# Mutating a nanobody against a regulator of nucleoside diphosphate kinase

The starting design is a nanobody modelled against the regulator of nucleoside diphosphate kinase from Flavobacteriaceae, possibly one domain of the full protein.

Starting design: EVQLVESGGGLVQPGGSLRLSCAASGRDFDDWYLGWFRQAPGQEREFVALIAWQLGPTDYSDSAKGRFTISRDNAKNTVYLQMNSLKPEDTGVYFCAALDSGSSSKYYWGQGTQVTVSS

Target: MKYGSLILEKKEYIILKRLLNLSANYKEDTRKYSIKRLEAELKNAVINDDELVPLDVVRFNSEITVATDDGWKNTFELVTPNEKNYQNNKVSVLTPMGSAVMGYAQDDIIDWEFPGGIKKLRIVNVKQNKSNKHYQL

Predicted structure:
């Protein structure tokens, strides 16, 4: 872990905590492993103002490229559940992939748990979306 | 609830190819693994390949790496197994499998499709 902990922007942390609490209200299934891991890691996360979050940290609306050592590779945008759109490669933070990468940095290696064992997932690139920010609304 | 229907099995000569399909239905599979296991006569069911359904990574058994490719078509809720360079050792019943990512032990299974590799 490049920075020693997850790093989150202050407002995005609040949003993420709310989304995790809402997901806990589901009646039928046990919580996903990756979501449980994210919740545990958030306990020690560094929460920074926007300008102090490193540019290579995965945030909401970051474009992320991930790869495994056997040649699998994918690029997607990390979004809230309401913005999910797989045709446009928008992956919710509450999915296994989204929850696995949130708050990690470029070059970090994440353990992805398949039923038959752990596969290493490398964050190859993180690009911040520079689309129109309307600052503090 | 979860239904998995395999197709594409058959008889093929060594070195040949087959493409298996599995149509999945009965729920939203966004947070699931889908894939393939196989069972030869007198043996236990063995892992072949899995894919994390939505934009997730793939995993292959050692015997499948380099010869088999798992893929999916989200619009059709279908997972595929492209099997190339088939060997007699690949003979068996191929089962489509589905597993919720929050559960490490409860698989849902299709009925299986027979693959026979022989001269």
């Amino acid at each position: 872990m490049k920075y020693g902990s997850l790093i989150l922007e202050k407002k995005e942390y609040i949003i993420l905590k709310r989304l995790l609490n809402l997901s806990a209200n589901y009646k039928e299934d046990t919580r996903k492993y990756s979501i449980k891991r994210l919740e545990a890691e958030l306990k020690n996360a560094v929460i920074n103002d926007d300008e102090l979050v490193p540019l290579d940290v995965v945030r909401f609306n970051s474009e992320i490229t991930v790869a495994t050592d056997d040649g699998w590779k994918n690029t997607f945008e990390l979004v809230t559940p309401n913005e999910k759109n797989y045709q446009n490669n928008k992956v919710s933070v509450l999915t296994p992939m989204g929850s696995a990468v949130m708050g990690y940095a470029q070059d970090d290696i994440i353990d992805w748990e398949f039923p038959g064992g752990i596969k290493k997932l490398r964050i190859v690139n993180v690009k911040q979306n520079k689309s129109n920010k309307h600052y503090q609304l | 609830e979860v239904q998995l229907v395999e197709s594409g099995g058959g008889l093929v000569q060594p070195g040949g190819s087959l493409r298996l399909s599995c149509a999945a239905s009965g729920r939203d599979f966004d947070d699931w693994y889908l894939g393939w296991f196989r069972q030869a006569p007198g043996q236990e069911r063995e892992f072949v390949a899995l894919i994390a359904w939505q934009l997730g990574p793939t995993d292959y058994s050692d015997s499948a790496k380099g010869r088999f490719t798992i893929s999916r078509d989200n619009a059709k809720n279908t997972v595929y197994l492209q099997m190339n360079s088939l060997k007699p050792e690949d003979t068996g019943v191929y089962f489509c499998a589905a597993l919720d990512s929050g559960s490490s032990s409860k698989y849902y299974w299709g009925q299986g499709t027979q693959v026979t590799v022989s001269s």

The nanobody sits mainly on CDR2, which lies against target W72, W112 and F114. In CDR1, Y33 hydrogen-bonds to target W112 and D30 forms a salt bridge with target K84, while L99 in CDR3 touches target P115.

Numbering is sequential along each chain, and residues belong to the nanobody unless marked as the target's. Every structure, gain, loss and neutral effect here is a computational estimate, not a measurement.

## G56I and T58M

Q: The backbones of G56 and T58 hydrogen-bond to target W72 and K119, respectively. What do G56I and T58M do together?

A: The variant ranks far below the starting design, which remains the parent sequence. It cannot be placed reliably on the target, so contacts offer no explanation.

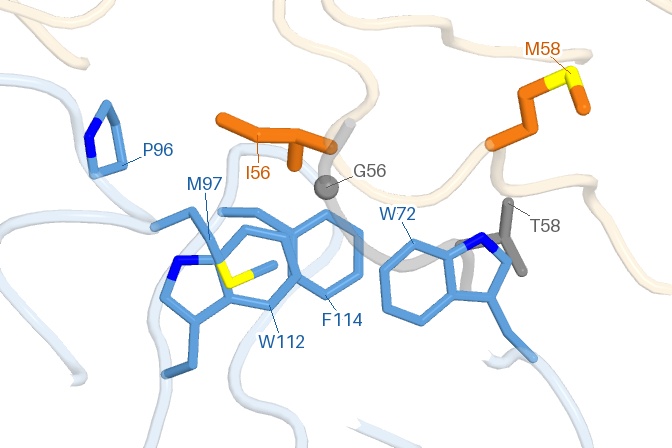
G56I and T58M (old side chains gray, new orange) near target W72, M97 and W112 (blue). Only one of the repeated predictions is pictured each time, with dashes for its possible hydrogen bonds; the text goes by what most predictions agree on, which may be fewer bonds.

## G56V

Q: What happens when G56V alone replaces the glycine bonded to target W72?

A: Predicted affinity falls sharply, and again no dependable placement emerges. This position probably needs glycine's small size or backbone flexibility.

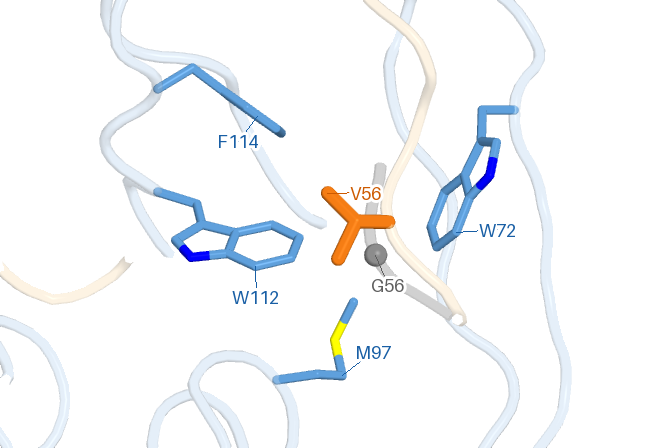
G56V beside target W72, M97, W112 and F114.

## P57L

Q: P57 rests against target W72, W112 and F114. How does P57L fare?

A: It ranks higher and becomes the parent sequence. Leucine keeps those contacts and reaches target K119, while the L55 backbone gains a hydrogen bond to target W72. A longer nonpolar side chain likely fills this aromatic patch better.

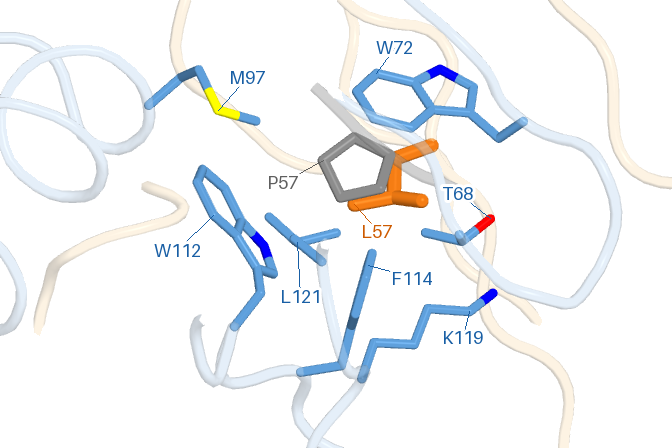
P57L among target W72, W112, F114 and K119.

## D30I and L50Y

Q: D30 now touches target Y86, and L50 touches target P115. What follows from D30I with L50Y?

A: The pair is expected to hurt. Both contacts persist and Y50 adds target F114, but D31 loses a hydrogen bond to target Y86. That loss may matter, though neither mutation is tested alone.

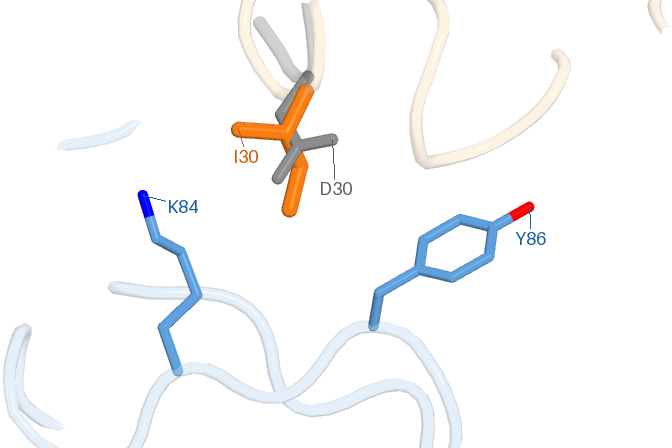
D30I near target K84 and Y86.

## Q54Y and L55Y

Q: Q54 lies against target Y86, while L55 touches target M97 and bonds through its backbone to target W72. What do Q54Y and L55Y bring?

A: Predicted affinity rises, and both join the parent sequence. The old contacts remain, Y54 hydrogen-bonds to target N89, and Y55 reaches target V91 and W112. Together, the rings probably cover more nonpolar surface.

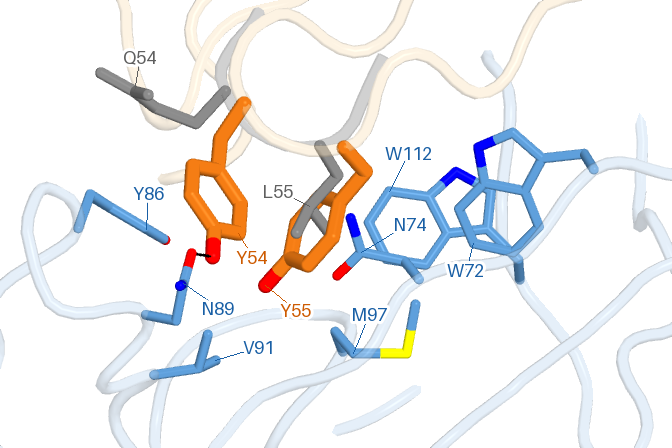
Q54Y and L55Y with target Y86, N89, V91, M97 and W112.

## Y54L

Q: Y54 meets target Y86 and hydrogen-bonds to target N89. How does Y54L compare?

A: It ranks lower. Leucine still touches target Y86 but cannot make the hydrogen bond, and D31 loses a salt bridge with target K84. Nonpolar contact alone seems a poor substitute for tyrosine's ring and hydroxyl.

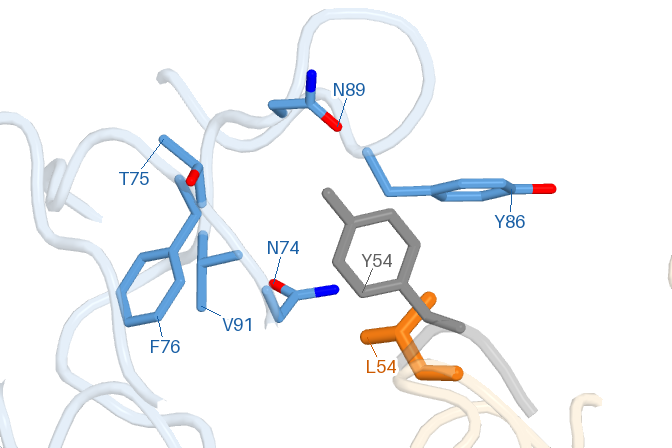
Y54L beside target Y86, N89 and V91.

## Y54K and Y55L

Q: Y54 engages target Y86 and N89, and the Y55 ring covers target V91, M97 and W112. What about Y54K with Y55L?

A: This combination is predicted to impair binding. K54 keeps only target Y86, while L55 gains that same neighbour but loses target V91 and W112. Removing either ring could be responsible.

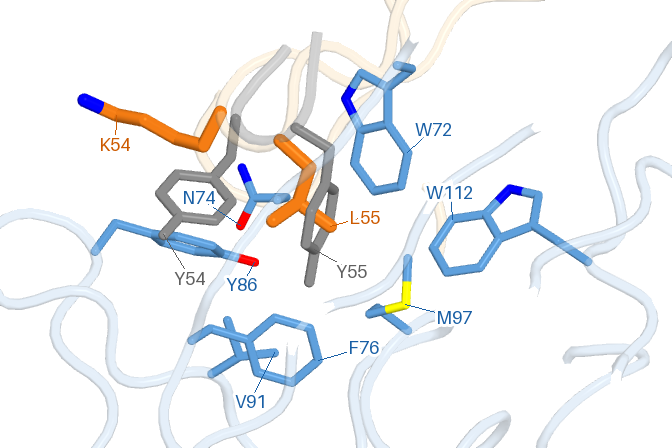
Y54K and Y55L near target Y86, V91, M97 and W112.

## Y55G

Q: Besides its ring contacts, Y55 makes a backbone hydrogen bond to target W72. What does Y55G do?

A: Predicted affinity falls steeply. The backbone bond survives, but the contacts with target V91, M97 and W112 vanish. The side chain apparently supplies much of this position's value, and glycine may also loosen the loop.

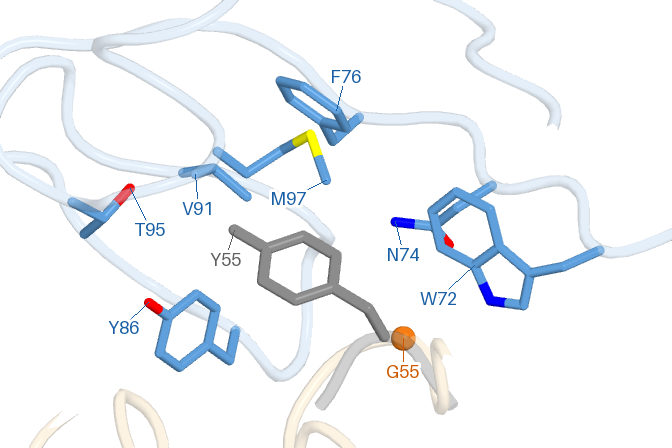
Y55G with target W72, V91 and M97.

## S103K

Q: S103, in CDR3, only grazes target K32. What is the effect of S103K?

A: The ranking is about the same, and the parent sequence stays. Lysine merely brushes target E28 and T30, suggesting that the position is too peripheral for its charge to count.

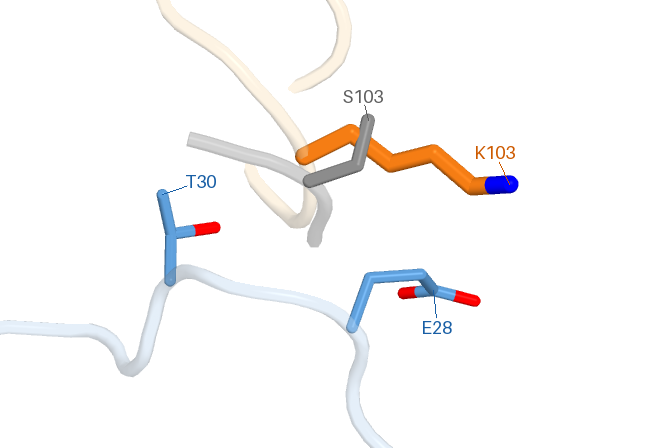
S103K near target E28 and T30.

## D31N and Y54F

Q: D31 pairs with target K84 and hydrogen-bonds to target Y86, while Y54 engages target Y86 and N89. How do D31N and Y54F fare?

A: Together they rank lower. N31 loses both bonds, and F54 touches target Y86 and V91 without bonding to target N89. Shapes change little, so the missing charge, the missing hydroxyl or both are likely causes.

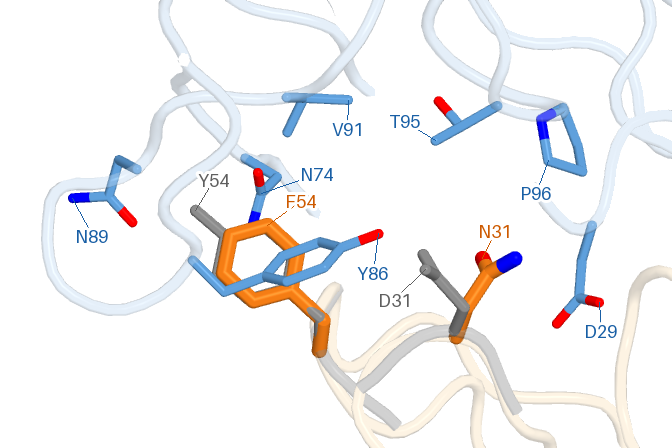
D31N and Y54F with target Y86, N89, V91 and P96.

## L57T

Q: L57 nestles among target W72, W112, F114, K119 and L121. What comes of L57T?

A: The mutation is expected to hurt. Threonine retains only target W72 and W112, and Y33 loses its hydrogen bond to target W112. The shorter, more polar side chain probably underfills the site.

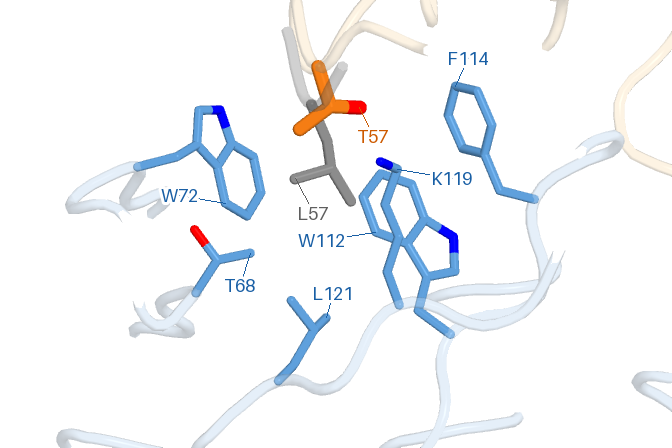
L57T among target W72, W112, F114, K119 and L121.

## L57E

Q: What if L57E replaces the leucine lying between those aromatic rings and target K119?

A: Predicted affinity falls. Glutamate forms a salt bridge with target K119 but approaches the negatively charged target D70, and Y33 again loses its bond to target W112. Repulsion and the cost of burying a charge may outweigh the new pairing.

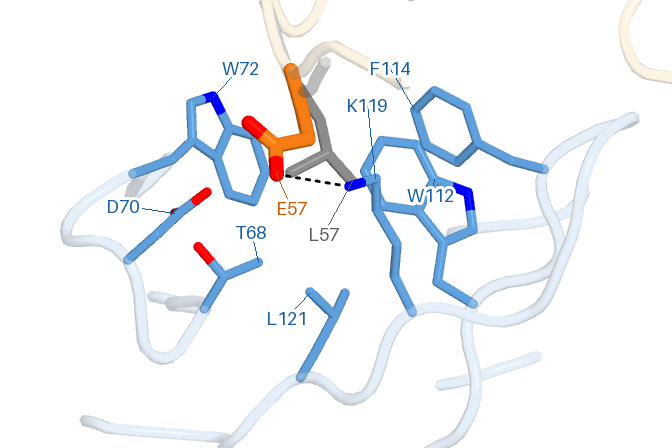
L57E near target D70, W72, F114 and K119.

## Y54S and L99V

Q: Y54 contacts target Y86 and N89, and L99 leans on target P115. Where does a variant with Y54S and L99V rank?

A: It ranks far lower. Serine keeps target Y86 but loses target N89, valine scarcely reaches target P115, and Y55 parts from target W112. Shortening both side chains plausibly weakens separate parts of the interface.

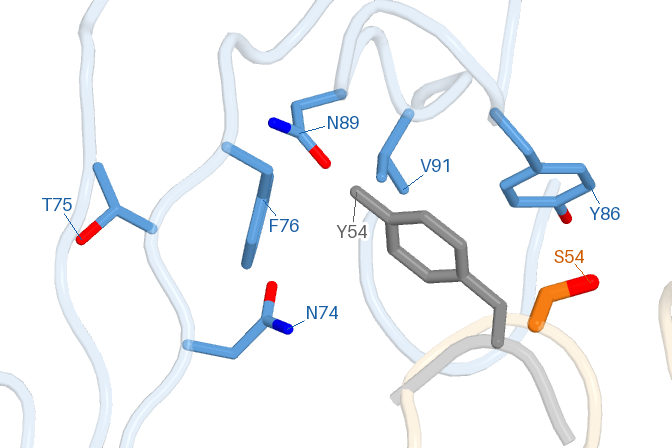
Y54S beside target Y86, N89 and V91.

## Y54T and L57W

Q: With Y54 bonded to target N89 and L57 against target W72, W112 and F114, what do Y54T and L57W do?

A: They are predicted to impair binding severely. The nanobody's placement is too uncertain to read contacts from. Tryptophan may be too bulky, but its effect cannot be separated from the loss of Y54.

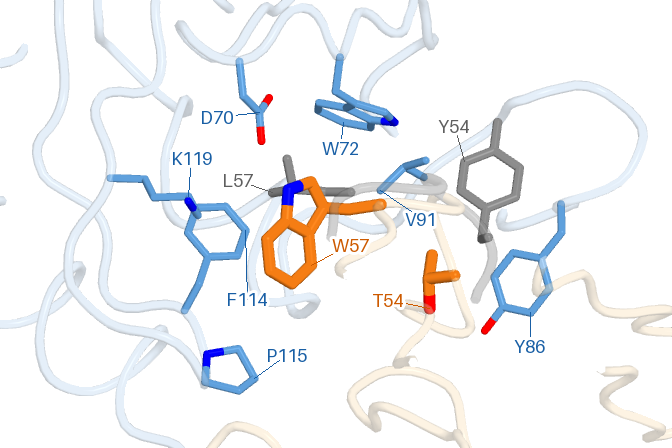
Y54T and L57W with target W72, Y86, F114 and K119.

## D31Y and L99V

Q: D31 bonds to target K84 and Y86, and L99 meets target P115. What results from D31Y with L99V?

A: A large fall in predicted affinity follows. Y31 bonds to target Y86 and touches target R31, T95 and P96, but the salt bridge is gone and V99 only skims target P115. The nanobody shifts, bringing D100 near the like-charged target D29 and breaking the Y54 bond to target N89. Both variants containing L99V fare badly, so it may contribute, but it is never isolated.

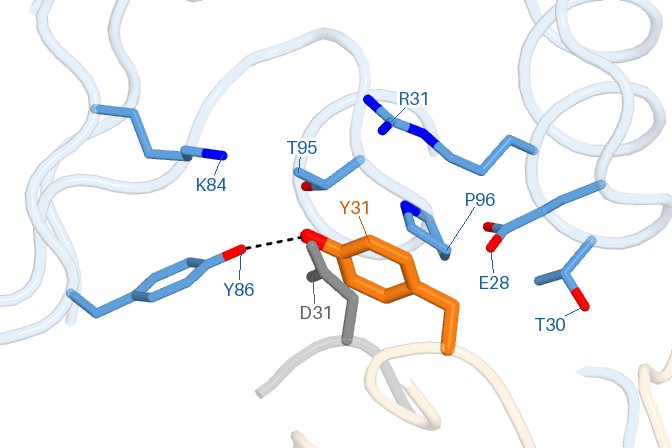
D31Y near target R31, K84, Y86, T95 and P96.

## D59F

Q: D59 rests against target F114. How does D59F compare?

A: Predicted affinity is essentially unchanged, so D59 stays. Phenylalanine touches target F114 and K119, and the contacts do not explain why the added ring brings no gain.

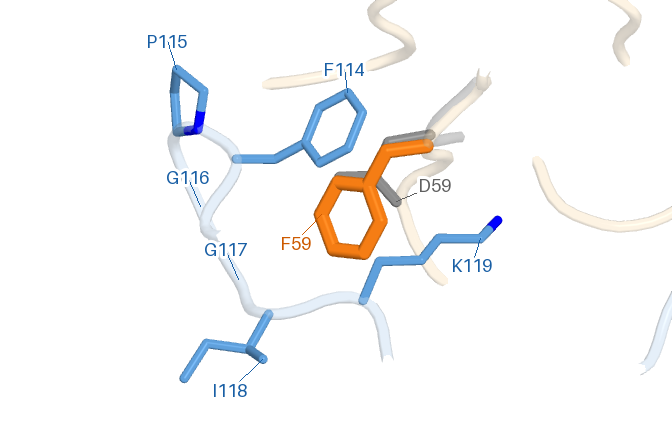
D59F beside target F114, P115 and K119.

## The resulting design

The best design carries Q54Y, L55Y and P57L. It ranks far higher than the start, with moderate confidence in its predicted interface.

Final sequence: EVQLVESGGGLVQPGGSLRLSCAASGRDFDDWYLGWFRQAPGQEREFVALIAWYYGLTDYSDSAKGRFTISRDNAKNTVYLQMNSLKPEDTGVYFCAALDSGSSSKYYWGQGTQVTVSS

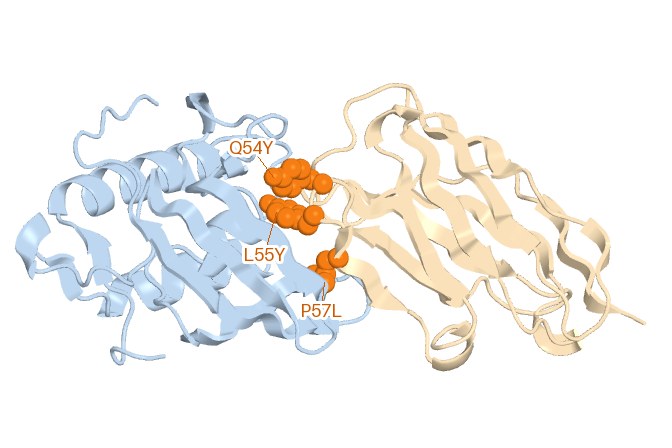
The whole complex, with the target pale blue, the nanobody pale orange and the Q54Y, L55Y and P57L side chains as orange spheres.

## What this target wants

The predictions favor a CDR2 that covers the target's aromatic and nonpolar surface. Position 57 suits a medium-sized hydrophobe, leucine, against target W72, W112 and F114. Tyrosine is favored at 55, spanning target V91, M97 and W112, and at 54, engaging target Y86 and N89. Position 56 is best left as glycine.

Around this core, Y33, L50 and the T58 backbone provide supporting contacts. An acidic D31 facing target K84 and L99 against target P115 look worth keeping, though that evidence comes from paired mutations. Positions 59 and 103 tolerate the replacements tried.

The predictions argue against branched side chains at 56, small polar or acidic ones at 57, and giving up either tyrosine at 54 or 55.